Computed replacements in a nanobody against a thioredoxin-like protein

The target is a thiol-disulfide isomerase/thioredoxin from Actinomycetes, possibly one domain of a longer protein.

Target sequence: MTPRLQLMTREGCHLCEEAAATLAQLAAEAGLEPPESIDVDADPETQAEFGDRVPVVLLDGREHSYFAVDVPRLRRDLG

Starting nanobody, numbered, like the target, sequentially along the chain: QVQLQESGGGLVQPGGSLRLSCAASGSISSFDVMGWYRQAPGKQRELVAAISSSGYTGYADSVKGRFTISRDNAKNTVYLQMNSLKPEDTAVYYCTADRIGYNIRYWGQGTQVTVSS

In silico complex, binder last:
């Protein structure tokens, strides 16, 4: 089963680490599976699609925000 | 359609400050994320700061602690306060606004920032 929350990430990205921690907390609060992290540099198509703005937050396979986690909006959309 | 107009660029000495403005022709509250990219000659364009509709922000490591993005919904304007500027910050700075659910991104025309002695 694919988790509802996914995060597009890159190795060595401190902002990605911060976003991952935030998403893990929100997933736990909402009773969801832990977010899936996807390395954009492991796949050329993923790098081309998301690589210029990592971290990218996906909710149910759809882009929700990038660079910053929109915490109030995500809580609303999860609720 | 929405137009974005950057202003506030210029020439500044290292250690100096500039404030970039991005005025939108329509309400900025309808955008999920607004941000600033920059591109130096011969380099790839890079995202340096973004702000969500709720005011949550993110910064590239290279500018964190020196740059601040903010928004003023009443003026339909997003700002980038740039402090402690370095020659490495020299670039054309572009404002962006996204309606992510509609896969729509608007770009400004860019404003030049040059940091030199």

Structures and binding effects alike are calculated by models here, not measured, and experiments could disagree with them.

1. The first variant pairs S53A in CDR2 with R105S in CDR3. In the starting design, which serves as the current lead, S53 only grazes the target's D70 and R73. R105 hydrogen-bonds to the target's Y66 but lies near the target's R53, a like charge. The pair is predicted to weaken binding greatly, so the starting design remains the lead. The model gives no reliable placement, hence no new contacts to read. Serine is shorter than arginine and may not reach Y66, though S53A could share the blame.

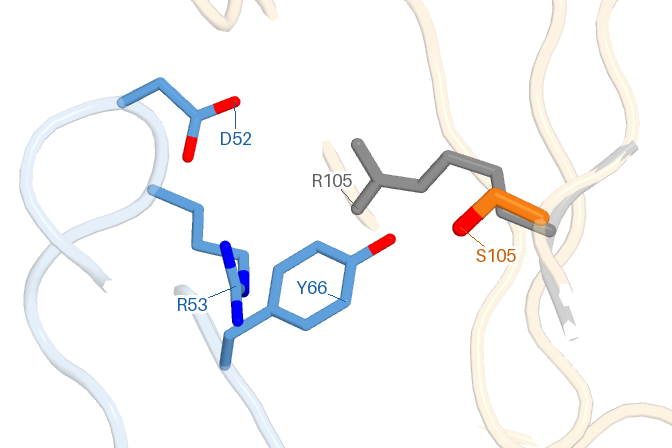
Close-up of R105S, with the old side chain gray, the new one orange and the target's D52, R53 and Y66 blue, the variant being laid onto the earlier design's pose. Here and below, any dashes link polar atoms that lie close in one sampled model; a bond that most other predictions lack is treated as absent in the text.

2. This variant combines T57D in CDR2 with D98S in CDR3. T57 lightly touches the target's A68, while D98 both hydrogen-bonds to and packs against the target's Y66. Together the replacements are expected to hurt binding badly, and the current lead is kept. Again the binder cannot be placed with confidence. A likely factor is that serine, smaller and uncharged, replaces the acid's bond to Y66 poorly, but the two changes are not separated.

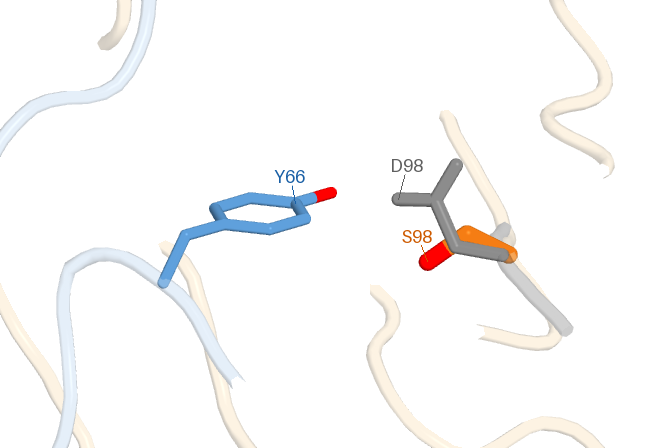
Close-up of D98S beside the target's Y66, the variant being laid onto the earlier design's pose.

3. Here V33Y in CDR1 accompanies S54F in CDR2. V33 packs against the target's Y66; S54 hydrogen-bonds to the target's D70 and rests on P72. The variant is predicted to bind far more weakly, so neither replacement is carried forward. Y33 does gain packing on S65 and a hydrogen bond to the backbone of Y66, but F54 moves to R73, and the binder's Y37 loses its hydrogen bond to the target's D52. Phenylalanine has no polar group to offer D70, which may outweigh the gains.

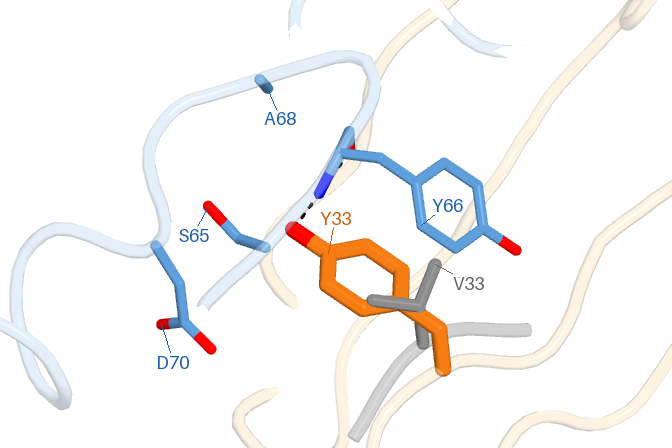
Close-up of V33Y with the target's S65, Y66, A68 and D70.

4. Three replacements come together: D32Q in CDR1, and Y56H and Y59R in CDR2. D32 packs against the target's R73, Y56 covers V71 and P72, and Y59 makes slight contact with L15 and F67. A large loss of binding is predicted, and the current lead stands. No dependable pose emerges. Exchanging D32 for neutral glutamine removes a negative charge next to R73, a plausible contributor among the three.

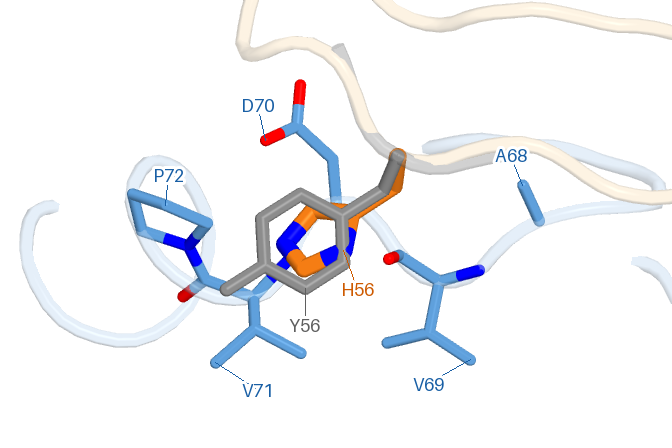
Close-up of Y56H with the target's A68, V69, D70, V71 and P72, the variant being laid onto the earlier design's pose.

5. The next variant carries V33N in CDR1 and R105K in CDR3. V33 packs on the target's Y66, and R105 hydrogen-bonds to that same tyrosine while lying close to the like-charged R53. This pair is predicted to strengthen binding, and it becomes the current lead. N33 keeps the packing and adds a side-chain hydrogen bond to the backbone of Y66. K105 retains its bond to Y66 without the close approach to R53. The added polar contact and the eased repulsion both fit the result, and nothing here divides the credit.

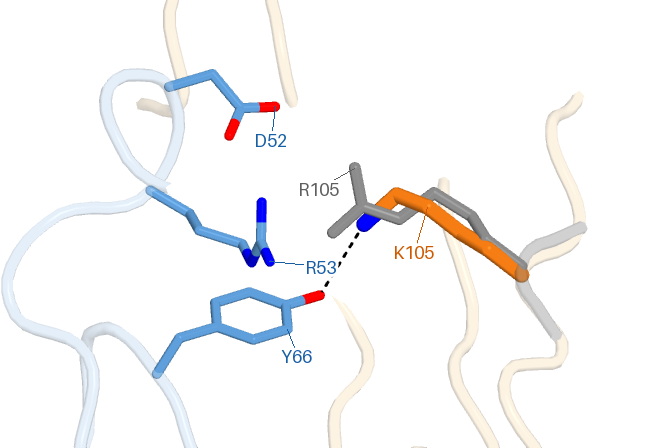
Close-up of R105K with the target's D52, R53 and Y66.

6. S54E and Y56M in CDR2 are joined by K105Y in CDR3. In the lead, S54 hydrogen-bonds to the target's D70 and packs on P72, Y56 lies over V71 and P72, and K105 hydrogen-bonds to Y66. The variant is expected to hurt binding severely, leaving the lead unchanged. New links do form: E54 makes a salt bridge with the target's R76, and Y105 hydrogen-bonds to E63. Yet the hydrogen bonds from N33 to the backbone of Y66 and from S53 to D70 disappear. Setting glutamate beside the acidic D70 probably costs something.

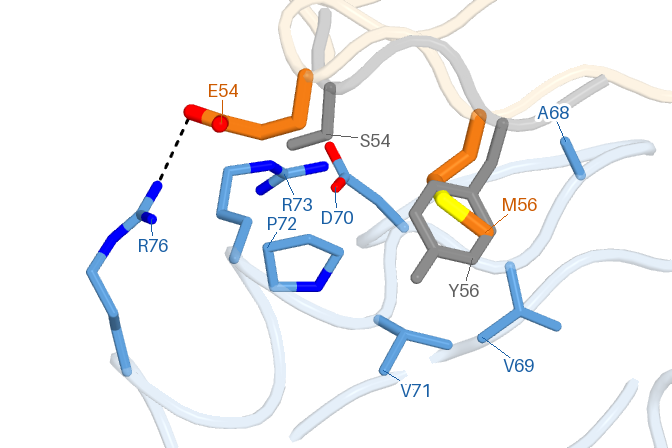
Close-up of Y56M and S54E with the target's A68, V69, D70, V71, P72, R73 and R76.

7. S53A in CDR2 is tried with K105L in CDR3. In the lead, S53 hydrogen-bonds to the target's D70 and K105 to the target's Y66. Binding is predicted to weaken greatly, so the lead keeps both original residues. The model settles on no convincing arrangement. Neither alanine nor leucine has a side chain able to form the hydrogen bonds being given up, which may explain the drop, with the share of each unknown.

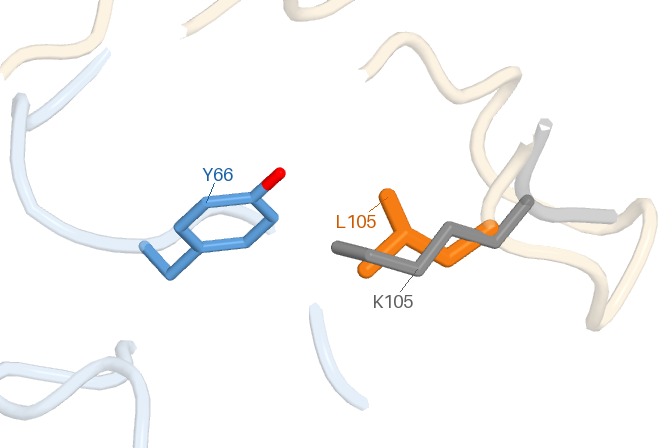
Close-up of K105L beside the target's Y66, the variant being laid onto the earlier design's pose.

8. A50F and S53D in CDR2 are combined with D98Y in CDR3. A50 packs on the target's F67, S53 hydrogen-bonds to D70, and D98 hydrogen-bonds to and packs on Y66. The combination is predicted to be much the weaker binder, and the lead holds. Its contacts cannot be read with any confidence. One likely problem is like charge, since D53 would put an acid next to the target's D70.

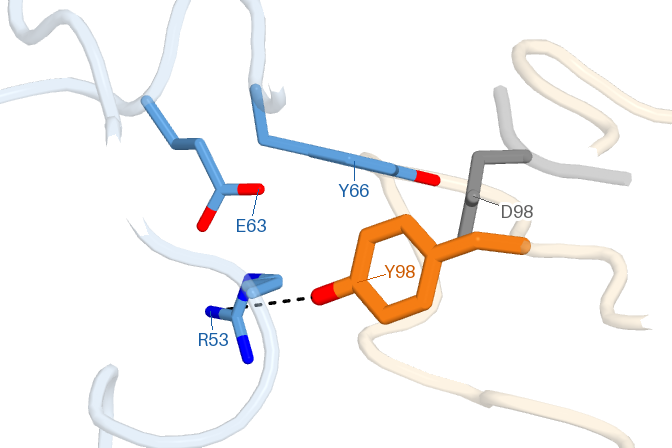
Close-up of D98Y with the target's R53, E63 and Y66.

9. This variant changes A50G and S52N in CDR2 and I100M in CDR3. A50 packs on the target's F67, S52 on D70, and I100 along the strand residues E63, H64, S65 and Y66. The replacements are expected to hurt strongly, and none is adopted. No trustworthy pose is available. Glycine has no side chain to pack on F67, a possible part of the loss; the isoleucine-to-methionine swap is milder chemistry and harder to judge.

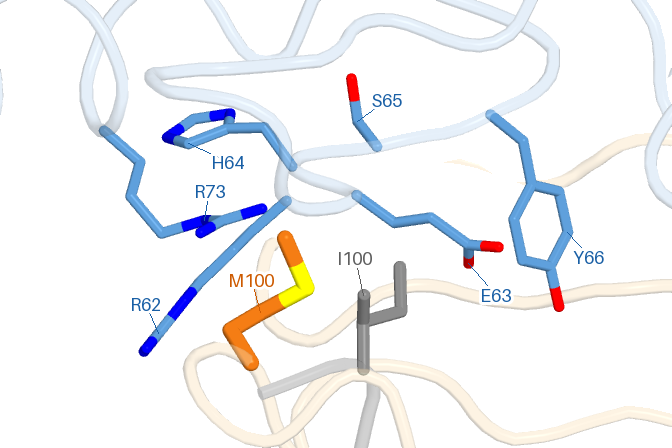
Close-up of I100M with the target's R62, E63, H64, S65, Y66 and R73.

10. N33Y in CDR1 is paired with S54R in CDR2. N33 packs on the target's Y66 and hydrogen-bonds to its backbone, while S54 hydrogen-bonds to D70 and packs on P72. Much weaker binding is predicted, so N33 and S54 stay in the lead. The modelled placement is too uncertain to interpret. Both newcomers are far larger than the residues they replace, and crowding is a reasonable suspicion.

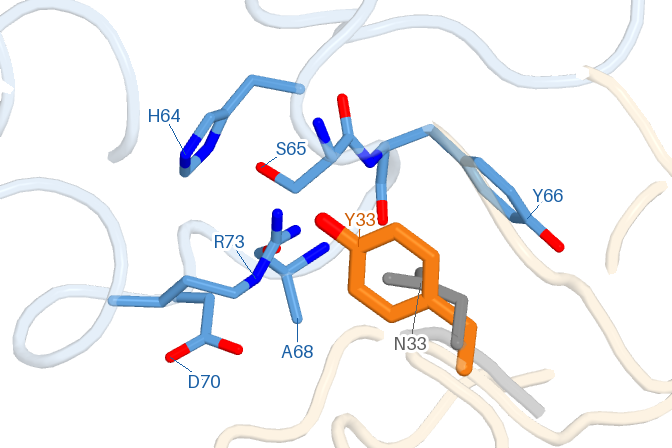
Close-up of N33Y with the target's H64, S65, Y66, A68, D70 and R73, the variant being laid onto the earlier design's pose.

11. Two neighbors in CDR2 change together, S53R and S54R. Both serines hydrogen-bond to the target's D70, and S54 also packs on P72. Despite the opposite charge now offered to D70, the variant is predicted to lose much of its binding, and the lead is retained. No contacts can be assigned securely. Two long side chains in place of two small ones may simply not fit.

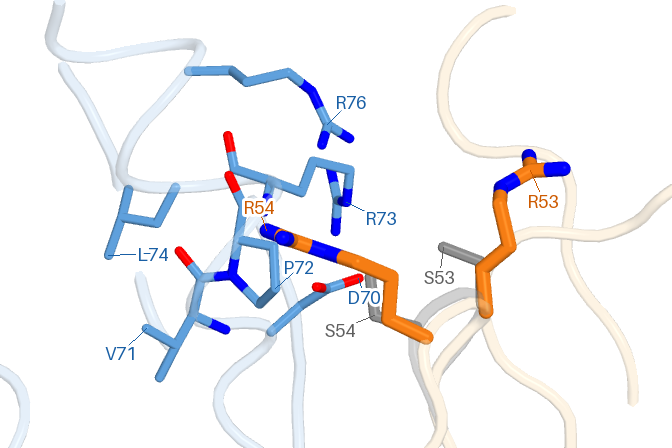
Close-up of S54R and S53R with the target's D70, V71, P72, R73, L74 and R76, the variant being laid onto the earlier design's pose.

12. CDR2 receives S52Y, S53A and Y56I at once. S52 packs on the target's D70, S53 hydrogen-bonds to it, and Y56 lies on V71 and P72. The trio is predicted to strengthen binding by a wide margin and becomes the current lead. Y52 packs on S65 and D70 and hydrogen-bonds to the backbone of Y66; A53 has no lasting contact; I56 keeps P72. N33 now bonds to Y66 away from its backbone, while the hydrogen bonds of Y37 to D52 and K105 to Y66 are lost. The larger, partly polar tyrosine offers the clearest new contacts, but the gain belongs to the three together.

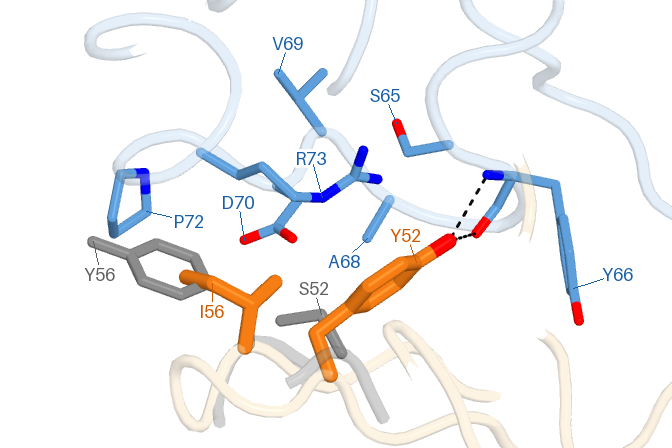
Close-up of Y56I and S52Y with the target's S65, Y66, A68, V69, D70, P72 and R73.

13. Two further CDR2 replacements are A50V and Y59M. A50 packs on the target's F67, and Y59 just brushes L15 and F67. The pair is expected to help, and it is carried forward as the new lead. V50 reaches Y66 as well as F67, whereas M59 touches the same residues as lightly as before. Nearby, I56 gains packing on D70 and the binder's A60 on F67, although N33 no longer packs on Y66. Extra nonpolar surface at position 50 suits these aromatic neighbors, though Y59M is not ruled out as a contributor.

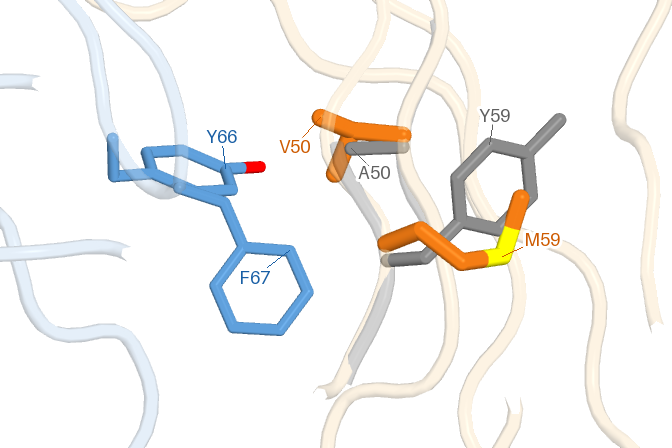
Close-up of A50V and Y59M with the target's Y66 and F67.

14. Y52N in CDR2 is joined by I100R in CDR3. Y52 packs on the target's S65 and D70 and hydrogen-bonds to the backbone of Y66; I100 packs on E63, H64 and Y66. Binding is predicted to fall sharply, and the lead is unchanged. The binder adopts a different pose, in which N52 still bonds to the backbone of Y66 and R100 forms a salt bridge with E63. R100 also lies against the target's R53, and that like-charge contact may offset the salt bridge.

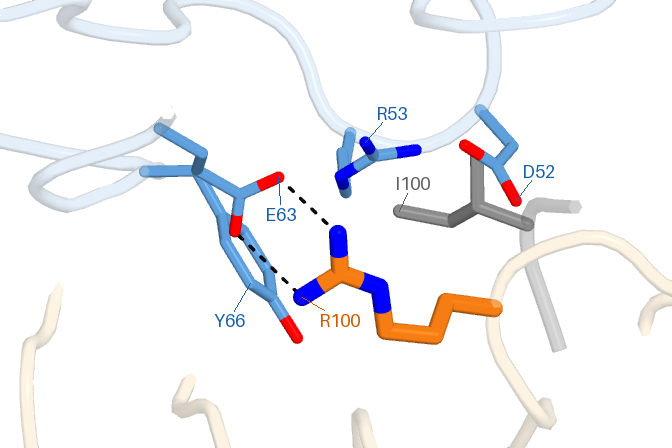
Close-up of I100R with the target's D52, R53, E63 and Y66, the old binder being laid onto the new pose.

15. Y52N appears again, now with M59Y, which restores the starting residue at position 59. Y52 has the contacts just described, and M59 only skims the target's L15 and F67. The variant is predicted to bind far less strongly, so Y52 and M59 remain. N52 hydrogen-bonds to D70 instead, Y59 touches what M59 did, and the contacts of D32 with R73 and of S54 with D70 vanish. Since Y59 was present in the earlier lead that already had Y52, the loss of tyrosine's larger surface at 52 is the likelier cause.

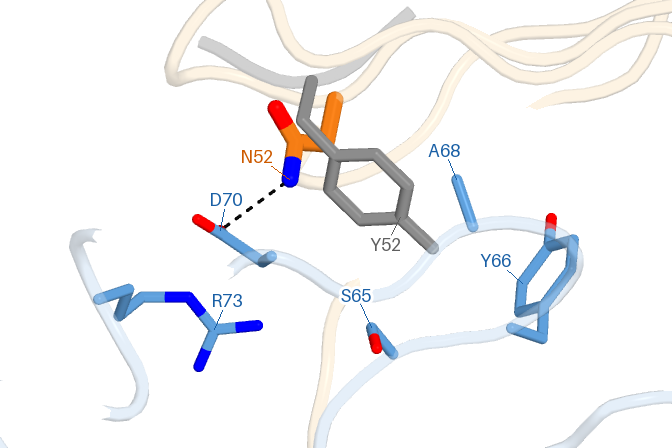
Close-up of Y52N with the target's S65, Y66, A68, D70 and R73.

16. Both replacements fall in CDR3: I100H and K105V. I100 packs on the target's E63, H64 and Y66, while K105 now makes only faint contact with Y66. The variant is predicted to weaken binding, though less drastically than many others, and the lead stays. H100 keeps only E63, V105 touches nothing steadily, and D32 loses R73. Histidine is more polar than isoleucine, which may suit this packing site less well.

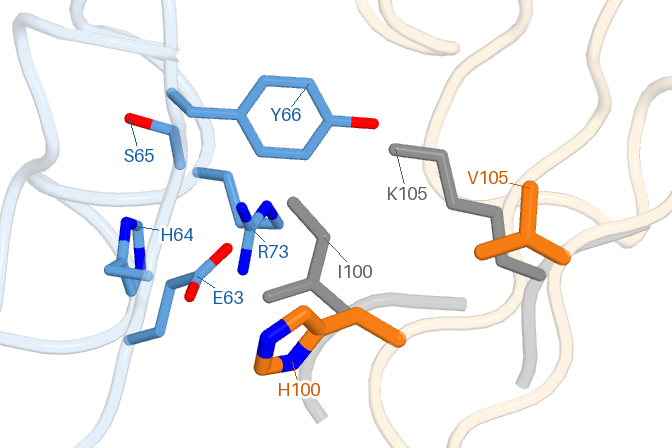
Close-up of I100H and K105V with the target's E63, H64, S65, Y66 and R73.

17. D32H in CDR1 is combined with G58M in CDR2. D32 packs on the target's R73, and G58 lightly meets F67 and A68. A severe loss of binding is predicted, and neither replacement is kept. The binder shifts to another pose, where H32 has no steady partner and M58 packs on the target's A21, A24 and Q25. Removing the acid that faces R73 may help destabilize the original arrangement, but bulky M58 could do so too.

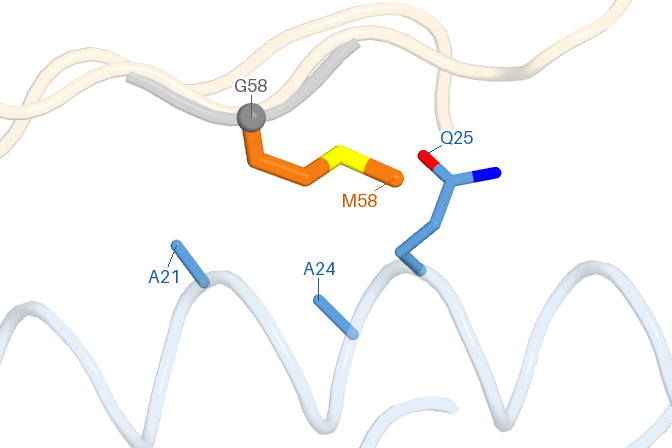
Close-up of G58M with the target's A21, A24 and Q25, the old binder being laid onto the new pose.

18. D32L in CDR1 is tested with Y52R and T57E in CDR2. D32 packs on the target's R73, Y52 on S65 and D70 with a hydrogen bond to the backbone of Y66, and T57 barely meets A68. The set is expected to hurt binding greatly, so the lead is not replaced. No pose can be relied on. Leucine cannot supply the negative charge that D32 holds near R73, one plausible reason among several.

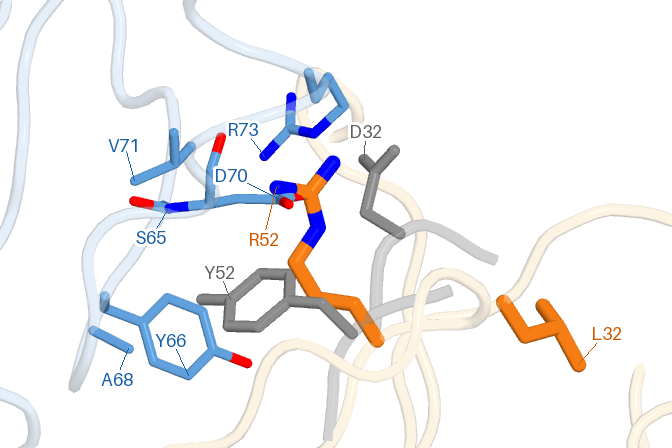
Close-up of Y52R and D32L with the target's S65, Y66, A68, D70, V71 and R73, the variant being laid onto the earlier design's pose.

The best design overall is therefore the variant from trial 13, predicted to bind far more strongly than the starting nanobody. It carries V33N, A50V, S52Y, S53A, Y56I, Y59M and R105K.

Final design: QVQLQESGGGLVQPGGSLRLSCAASGSISSFDNMGWYRQAPGKQRELVAVIYASGITGMADSVKGRFTISRDNAKNTVYLQMNSLKPEDTAVYYCTADRIGYNIKYWGQGTQVTVSS

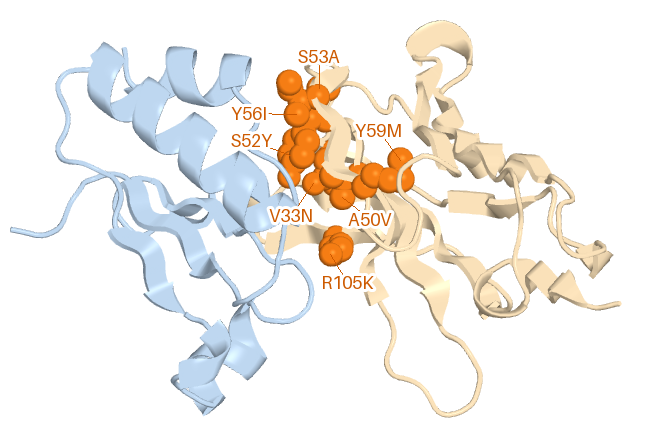
The whole final complex, with the target pale blue, the binder pale orange and the side chains that differ from the start shown as orange spheres.

What this target wants from a binder, as far as the predictions go, is a close fit along the strand from E63 to Y66, the loop from F67 to D70, and the helix start at P72 and R73. Against the strand, they favor isoleucine at 100, an acid at 98 and a small polar asparagine at 33; the tyrosines tried at 33 came only in weaker variants. Position 50 favors a modest nonpolar side chain such as valine, since glycine and phenylalanine both appear in losing combinations. Position 52 favors tyrosine, and this is among the better supported lessons.

Near D70 and P72, serine at 54 is worth keeping: phenylalanine, glutamate and arginine there all accompany large predicted losses. Isoleucine suits 56, and alanine is acceptable at 53 in the final setting, though it also occurs in two failing variants. An acid at 32 fits beside R73, as every neutral or histidine substitute coincides with a loss. Lysine is the safest choice at 105, even though its final contact is slight. L47, packing on R53, Y66 and F67, and K64, paired with E18, were never varied, so their importance is only inferred.

The predictions advise against bulk at 54, added acids beside D70, and positive charge pressed against R53. Most replacements were tested in company, so these remain leanings, not proofs.